A valine on a helix of the DUF5301 domain-containing protein from Kandleria vitulina sits in the middle of this binding site, with an aspartate and a lysine close by. The starting nanobody surrounds it with loop and framework side chains.

Target: MMKKLFACFLCLLLVACGKDHAPLVEKTDNLESITILFSDKSNVYKDKNDMSSIINYLKKAQWTAESINDTPDKKEYGTITLKYKSEETKIYFYSEDNKQYFESPYIGVYEQVQALDTFLVKLSNE

Starting nanobody: DVQLVESGGGLVQPGGSLRLSCAASGFISSIYVMSWFRQAPGKEREFIGAISWSDGSTYYADSEKGRFTISRDNSKNTLYLQMNSLRPEDTAVYYCAAYDKKNSGFGLKADYWGQGTLVTVSS

A model of the two together, with the target as the first chain:
């Protein structure tokens, strides 16, 4: 009985290791604006090309950990608010150990290989 | 306030290489990005690329792919531009810029500019 239960438990662990995770951003329809807030300063993006570029950048972030807090347990973080016609979605971002992270509370923590700040500087100068 | 001083410009032959430096000084603790621009005579200022001061990741303008490399030395608060395979079209004044998270907001506007350093690529 115990050996069979242990084997079932081990199979559950293997299945969990292969589980797919939701992307950081799924919904793109009816997006009206993107607001990026950091250090009490905000930038609002309403241009469709700019918003598409930001969405494509966010979609490249890869799930790396569970999110277990309502807001990041970090000394410093910013927010990205995706405003749609009928709803809003909020994503938190922070840098740690020279890596760029995005967090959707209770959905996931995502790592991006390209820092948000340099991406936005490039976007502003194209 | 922050001061940026470019150096390393000069005359170089086509196909040559040059390394530019930008030394940052003053109240720099909130600088989060630095970038390189250039301006040729009679042309608009052109973005070359940027580097994140927190994680060292870089972005380059699509037109500068492959010949130029941006790097940093945080212990010296210095930004570098390595330019290889130089062409006469690269003749310009090269500027560094810095972005302060306390002043401009995240990722929009350079807050500080250097005086520029002239690069001339000619026989």

Every structure and change in binding here comes from computation, not experiment. Residues are numbered sequentially along each chain, without an antibody scheme. Substitutions are always in the nanobody, and each variant is compared with the parent, the best design so far.

## Two glycines and a ring

What does Y32G/D55G/S104F do?

Prediction: The variant ranks lower. Glycines remove the side chains that meet target Asp117 and Asn98, while phenylalanine adds bulk where serine grazes target Lys41. Lost packing may be the cause, but the variant cannot be placed reliably on the target.

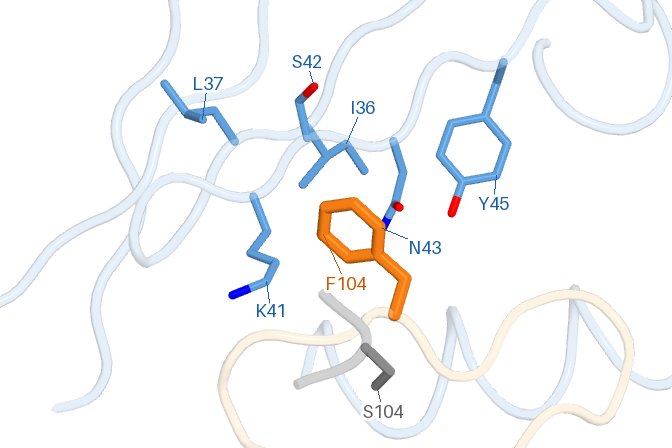
S104F overlaid on the parent's pose near target Lys41 and Asn43, with the old side chain gray, the new one orange and target residues blue. These views use one predicted model apiece and draw its polar contacts as dashes; the text goes by what most predictions agree on, which may be fewer bonds.

## Arginine in CDR3

How does D55E/S57T/Y99R fare?

Prediction: It ranks lower. In the parent, Asp55 touches target Asn98, Ser57 hydrogen-bonds to the backbone of target Ala115, and Tyr99 rests on target Val121. The new contacts are uncertain, though charged arginine may suit that nonpolar valine poorly.

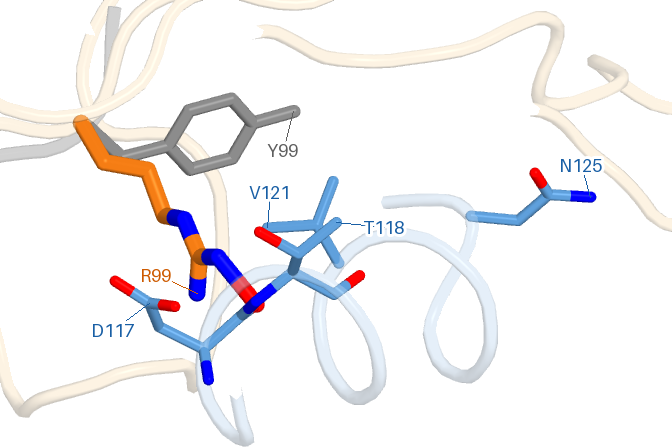
Y99R beside target Asp117, Val121 and Asn125.

## Rings beside the helix

What happens with V33H/S52W/K101R?

Prediction: The combination is harmful. Binder Val33 lies against target Asp117 and Val121, and binder Ser52 hydrogen-bonds to that aspartate, so larger rings may crowd the helix. Arginine could preserve the lysine's salt bridge to target Glu76, but there is no dependable pose to check.

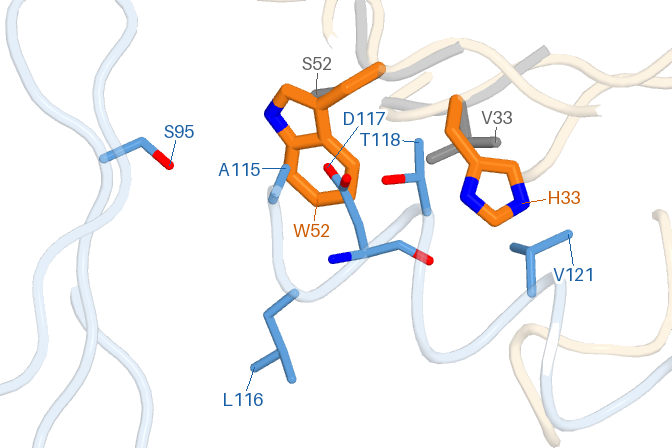
S52W and V33H overlaid on the parent's pose near target Asp117, Thr118 and Val121.

## Arginine in CDR2

Where does A50R/D55Q/N103F rank?

Prediction: Lower than the parent. Small binder Ala50 sits against target Val121, where arginine may not fit. The other substitutions alter side chains near target Asn98 and Lys41, and with the binding geometry unresolved, any could contribute.

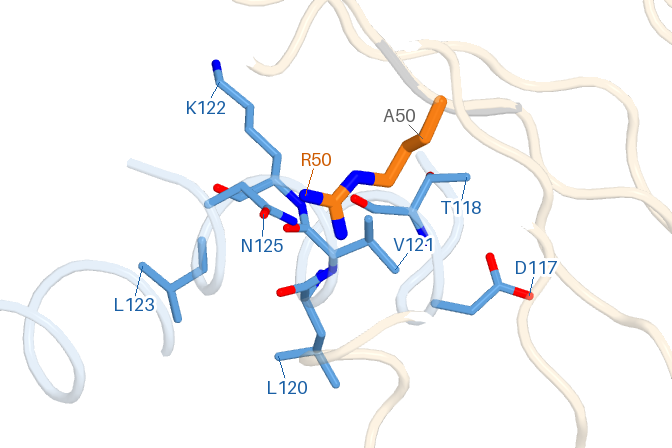
A50R superimposed on the parent's pose beside target Thr118, Val121 and Lys122.

## A change in each loop

What is the effect of Y32W/S52K/L108E?

Prediction: This variant ranks lower. Binder Tyr32 and Ser52 originally meet target Asp117, and binder Leu108 touches target Asn43. Lysine could in principle pair with the aspartate, but no trustworthy model of the complex emerges to support that.

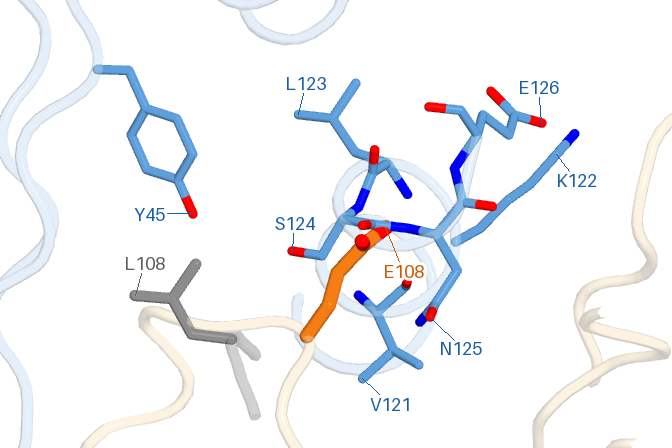
L108E overlaid on the parent's pose near target Ser124, Asn125 and Glu126.

## Two isoleucines and an amide

Does S52I/S57N/F106I help or hurt?

Prediction: The set is harmful. Both serines hydrogen-bond to the target in the parent, while binder Phe106 nestles among target Phe38, Leu116, Asp117 and Leu120. Isoleucine offers neither a hydroxyl nor a flat ring, a plausible cost, although the new arrangement is unclear.

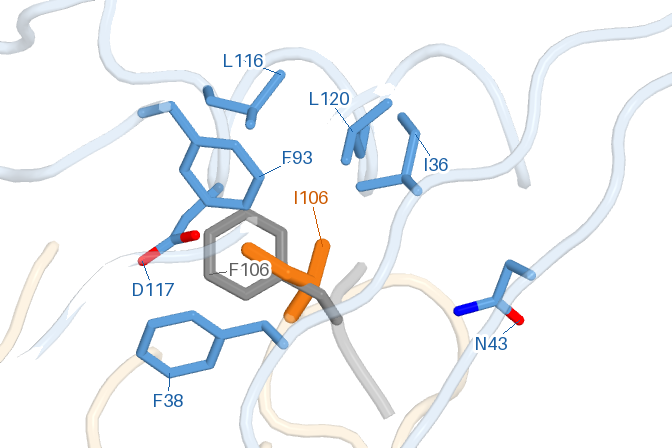
F106I with target Phe38, Phe93, Leu116 and Leu120.

## Charges along the helix

What comes of S52K/S57D/Y99K?

Prediction: It ranks lower. Charged groups replace the binder hydroxyls that bond to target Asp117 and Ala115, and the ring covering target Val121. No convincing pose results, perhaps because these charges are costly to pull out of water.

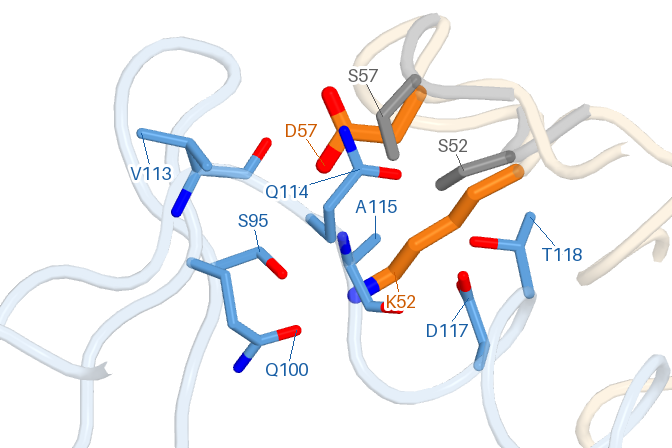
S52K and S57D laid over the parent's pose near target Gln114, Ala115 and Asp117.

## Nonpolar replacements

How does V33L/Y59M/Y99I compare?

Prediction: It ranks lower than the parent. Binder Val33 and Tyr99 flank target Val121, and binder Tyr59 spans target Gln114, Thr118, Phe119 and Lys122. The replacements cannot be located with confidence, but the result suggests that being nonpolar is not enough here.

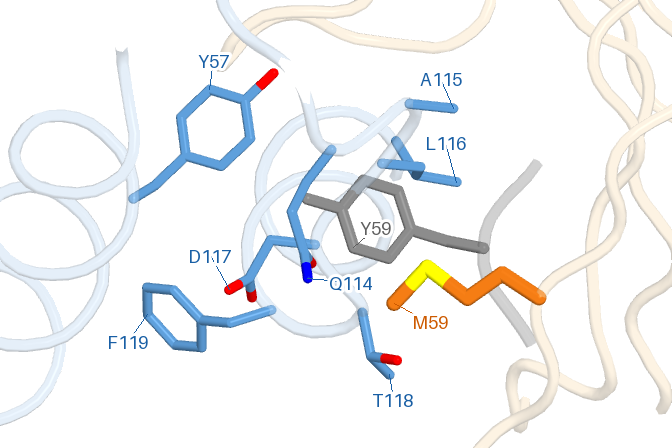
Y59M near target Gln114, Thr118 and Phe119.

## Proline, aspartate and tyrosine

What does V33P/Y59D/G105Y do?

Prediction: The variant ranks far higher and becomes the parent. Binder Pro33 keeps valine's contacts with target Asp117 and Val121. Binder Asp59 gives up target Phe119 but stays against Gln114 and Thr118, and its negative charge forms a salt bridge with target Lys122.

Where glycine only skims target Lys41 and Asn43, binder Tyr105 reaches a largely nonpolar patch of target Phe38, Phe93, Leu116, Asp117 and Leu120, a natural home for an aromatic ring. Binder Phe106 moves from target Leu116 toward Lys41.

In the framework, the Tyr60 backbone gains a hydrogen bond to target Lys122, and Ala61 meets target Glu126. Binder Tyr32 loses its contact with target Asp117, and binder Lys102 its backbone bond to target Lys41. The salt bridge and aromatic packing probably outweigh these losses, though no substitution is tested alone.

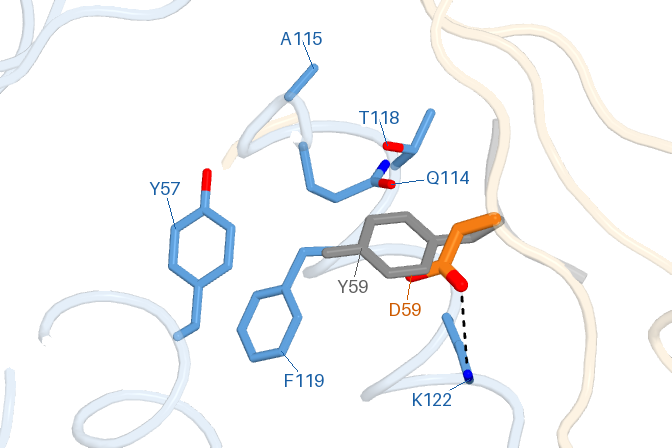
Y59D among target Gln114, Thr118, Phe119 and Lys122.

## Histidine, leucine and serine

How does P33H/S52L/F106S fare on this parent?

Prediction: It ranks far lower. Serine removes the binder ring lying along target Lys41, Ser42 and Asn43, while histidine and leucine add bulk near the target helix. Lost packing and crowding are both possible, as the complex has no reliable model.

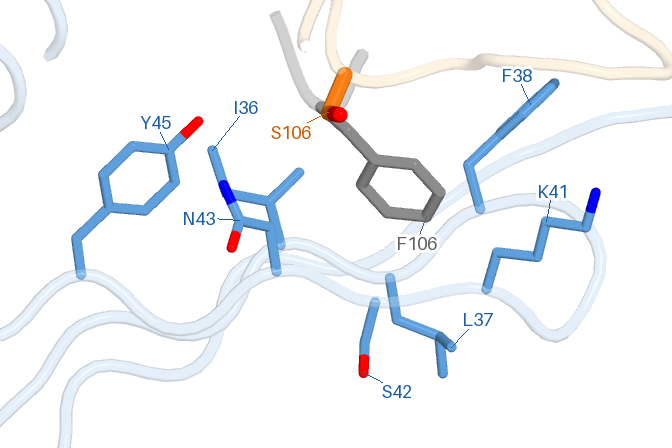
F106S overlaid on the parent's pose beside target Lys41, Ser42 and Asn43.

## Moving a tyrosine

What happens with T58S/D59Y/Y105R?

Prediction: The combination is very harmful. Binder Thr58 only brushes target Gln114, but D59Y removes the charge paired with target Lys122, and Y105R offers a charge to the patch around target Phe93. Both look unfavorable, though the variant's placement is uncertain.

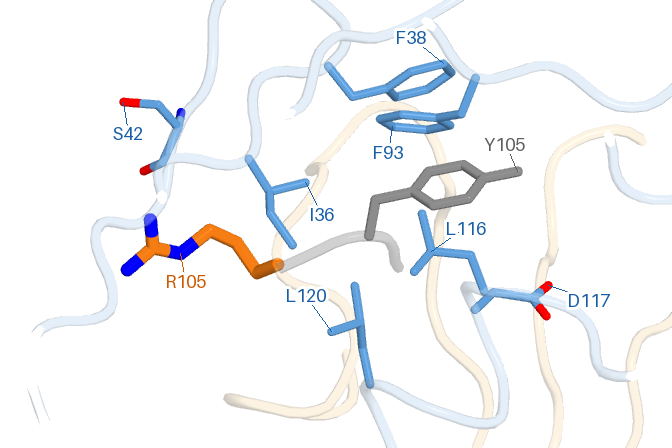
Y105R superimposed on the parent's pose among target Phe38, Phe93, Leu116 and Leu120.

## Position 59 and two CDR3 neighbors

Where does D59Y/K102G/N103T rank?

Prediction: Far lower. Binder Lys102 and Asn103 make only glancing contact near target Phe38 and Lys41, so losing the salt bridge from binder Asp59 is a likely factor. Glycine might also loosen CDR3, and there is no credible pose to distinguish these explanations.

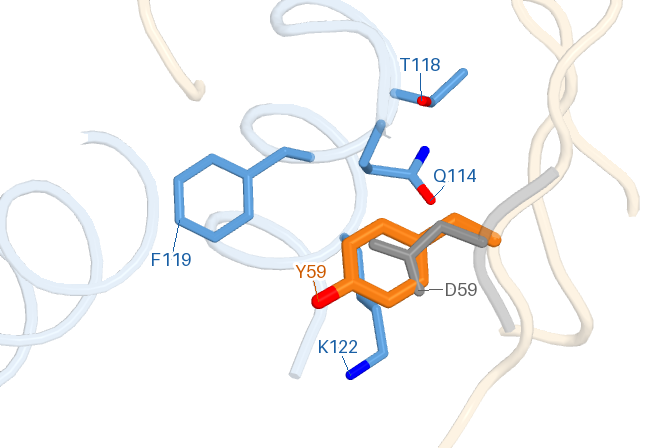
D59Y beside target Thr118, Phe119 and Lys122.

## Two reversions and a valine

What is the effect of D59Y/Y105G/L108V?

Prediction: The variant ranks far lower. Binder Tyr59 regains target Phe119 but makes no salt bridge. Glycine vacates the nonpolar patch, and binder Phe106 shifts from the target strand onto Phe93 and Leu116. Binder Val108 meets target Asn43, whereas leucine grazes target Ser124.

Pro33 is still in the binder, which suggests that Asp59, Tyr105 or both underlie the earlier gain, although L108V clouds the comparison.

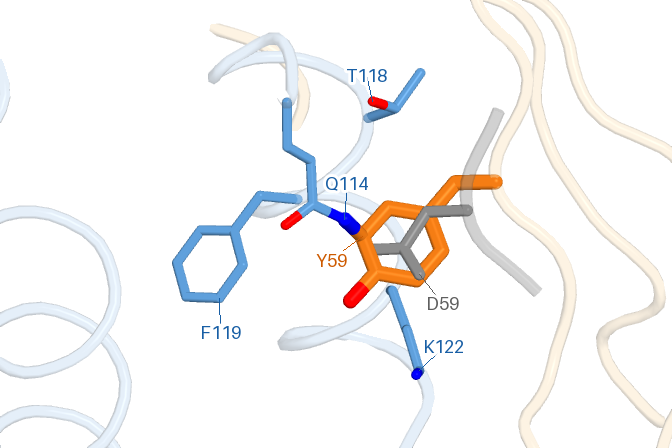
D59Y with target Gln114, Thr118, Phe119 and Lys122.

## Changes at the rim

Does W53V/S104E/L108S help or hurt?

Prediction: The set is helpful, and this variant becomes the parent. Neither tryptophan nor valine at binder position 53 has a lasting target contact, and binder Ser108 stays peripheral, near target Ser124 and Asn125. Binder Glu104 presses against target Asp117, which serine only grazes, bringing two negative charges together.

Binder Ser57 also gains a hydrogen bond to target Gln114. That may offset some repulsion, but the contacts do not clearly explain the gain.

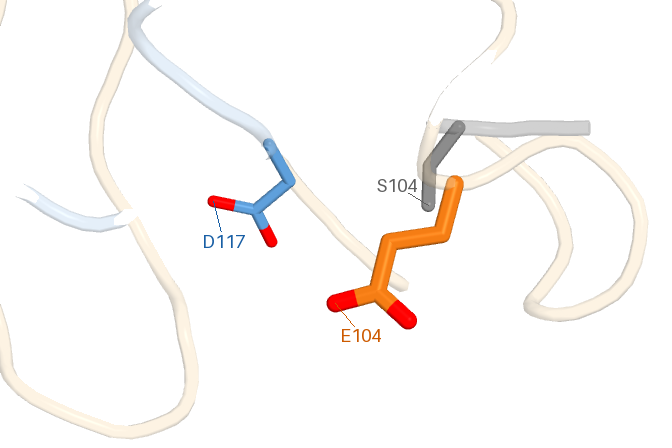
S104E next to target Asp117.

## Longer chains and a histidine

What comes of S52M/S54Q/F106H?

Prediction: It ranks far lower. The parent's serines lightly touch the target near Asp117 and Asn98, while binder Phe106 covers target Phe38, Lys41, Ser42 and Asn43. Longer chains may crowd CDR2, and a smaller, polar ring may pack less well, but the new geometry is undetermined.

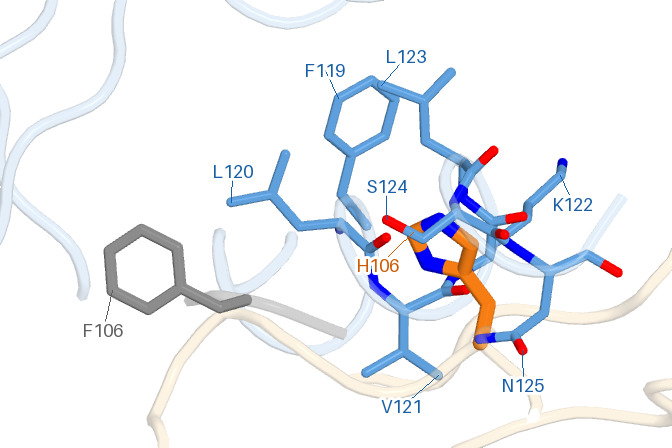
F106H laid over the parent's pose, with target Leu120, Val121 and Ser124.

## Replacing adjacent rings

How does S35G/Y105V/F106M compare?

Prediction: Together they are very harmful. Binder Val105 retains only target Phe38 from tyrosine's patch, and binder Met106 moves to target Ile36, Tyr57, Phe93, Leu116 and Phe119. Binder Gly35 just reaches target Val121, where serine has no stable contact.

The whole nanobody shifts: its Pro33 and Phe47 leave target Val121, and its Phe37 moves in. New hydrogen bonds to target Asp117 and Asn125 apparently fail to compensate, suggesting that the rings help hold the orientation.

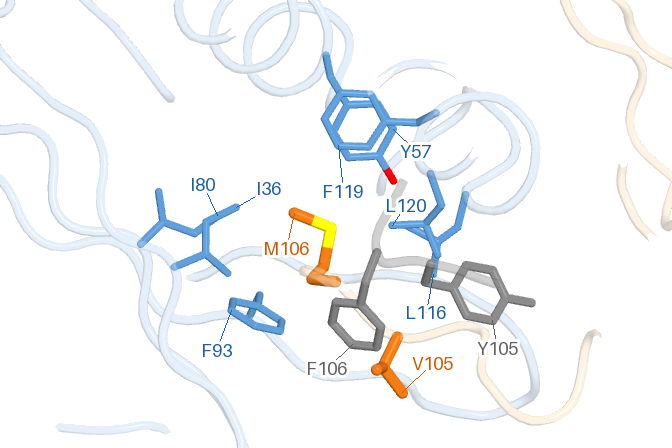
F106M and Y105V near target Ile36, Phe93 and Leu116, with the parent overlaid on the new pose.

## What this target wants

The best design carries V33P/W53V/Y59D/S104E/G105Y/L108S. It ranks far higher than the start, with moderate confidence in its modelled interface.

Final nanobody: DVQLVESGGGLVQPGGSLRLSCAASGFISSIYPMSWFRQAPGKEREFIGAISVSDGSTDYADSEKGRFTISRDNSKNTLYLQMNSLRPEDTAVYYCAAYDKKNEYFGSKADYWGQGTLVTVSS

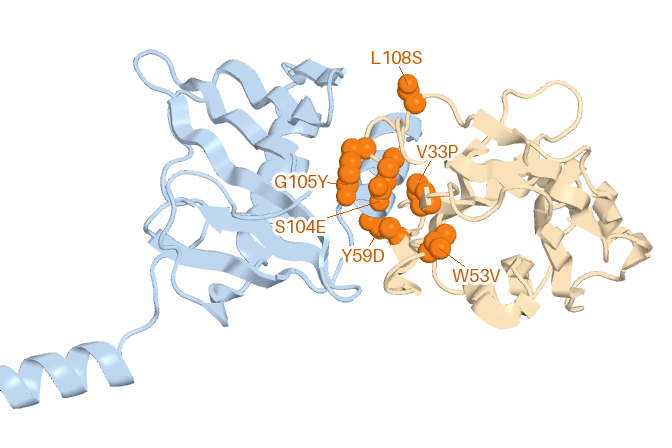
The final complex, with the target pale blue, the nanobody pale orange and side chains that differ from the start as orange spheres.

The predictions favor adjacent aromatic rings in CDR3: Tyr105 against target Phe38, Phe93, Leu116 and Leu120, and Phe106 along the target strand from Lys41 to Asn43. They also favor an acid at binder position 59, joining binder Asp62 in pairing with target Lys122. Around target Val121, the preferred binder keeps compact Pro33 and Ala50 alongside aromatic Phe47 and Tyr99. Its Ser52 stays small, its Ser57 supplies hydrogen bonds, and its Lys101 pairs with target Glu76.

Because the substitutions come in groups, each preference is an inference. Within that limit, the predictions argue against bulk at binder positions 33, 50 and 52, positive charge facing target Val121, and giving up the binder's acid at 59 or its rings at 105 and 106.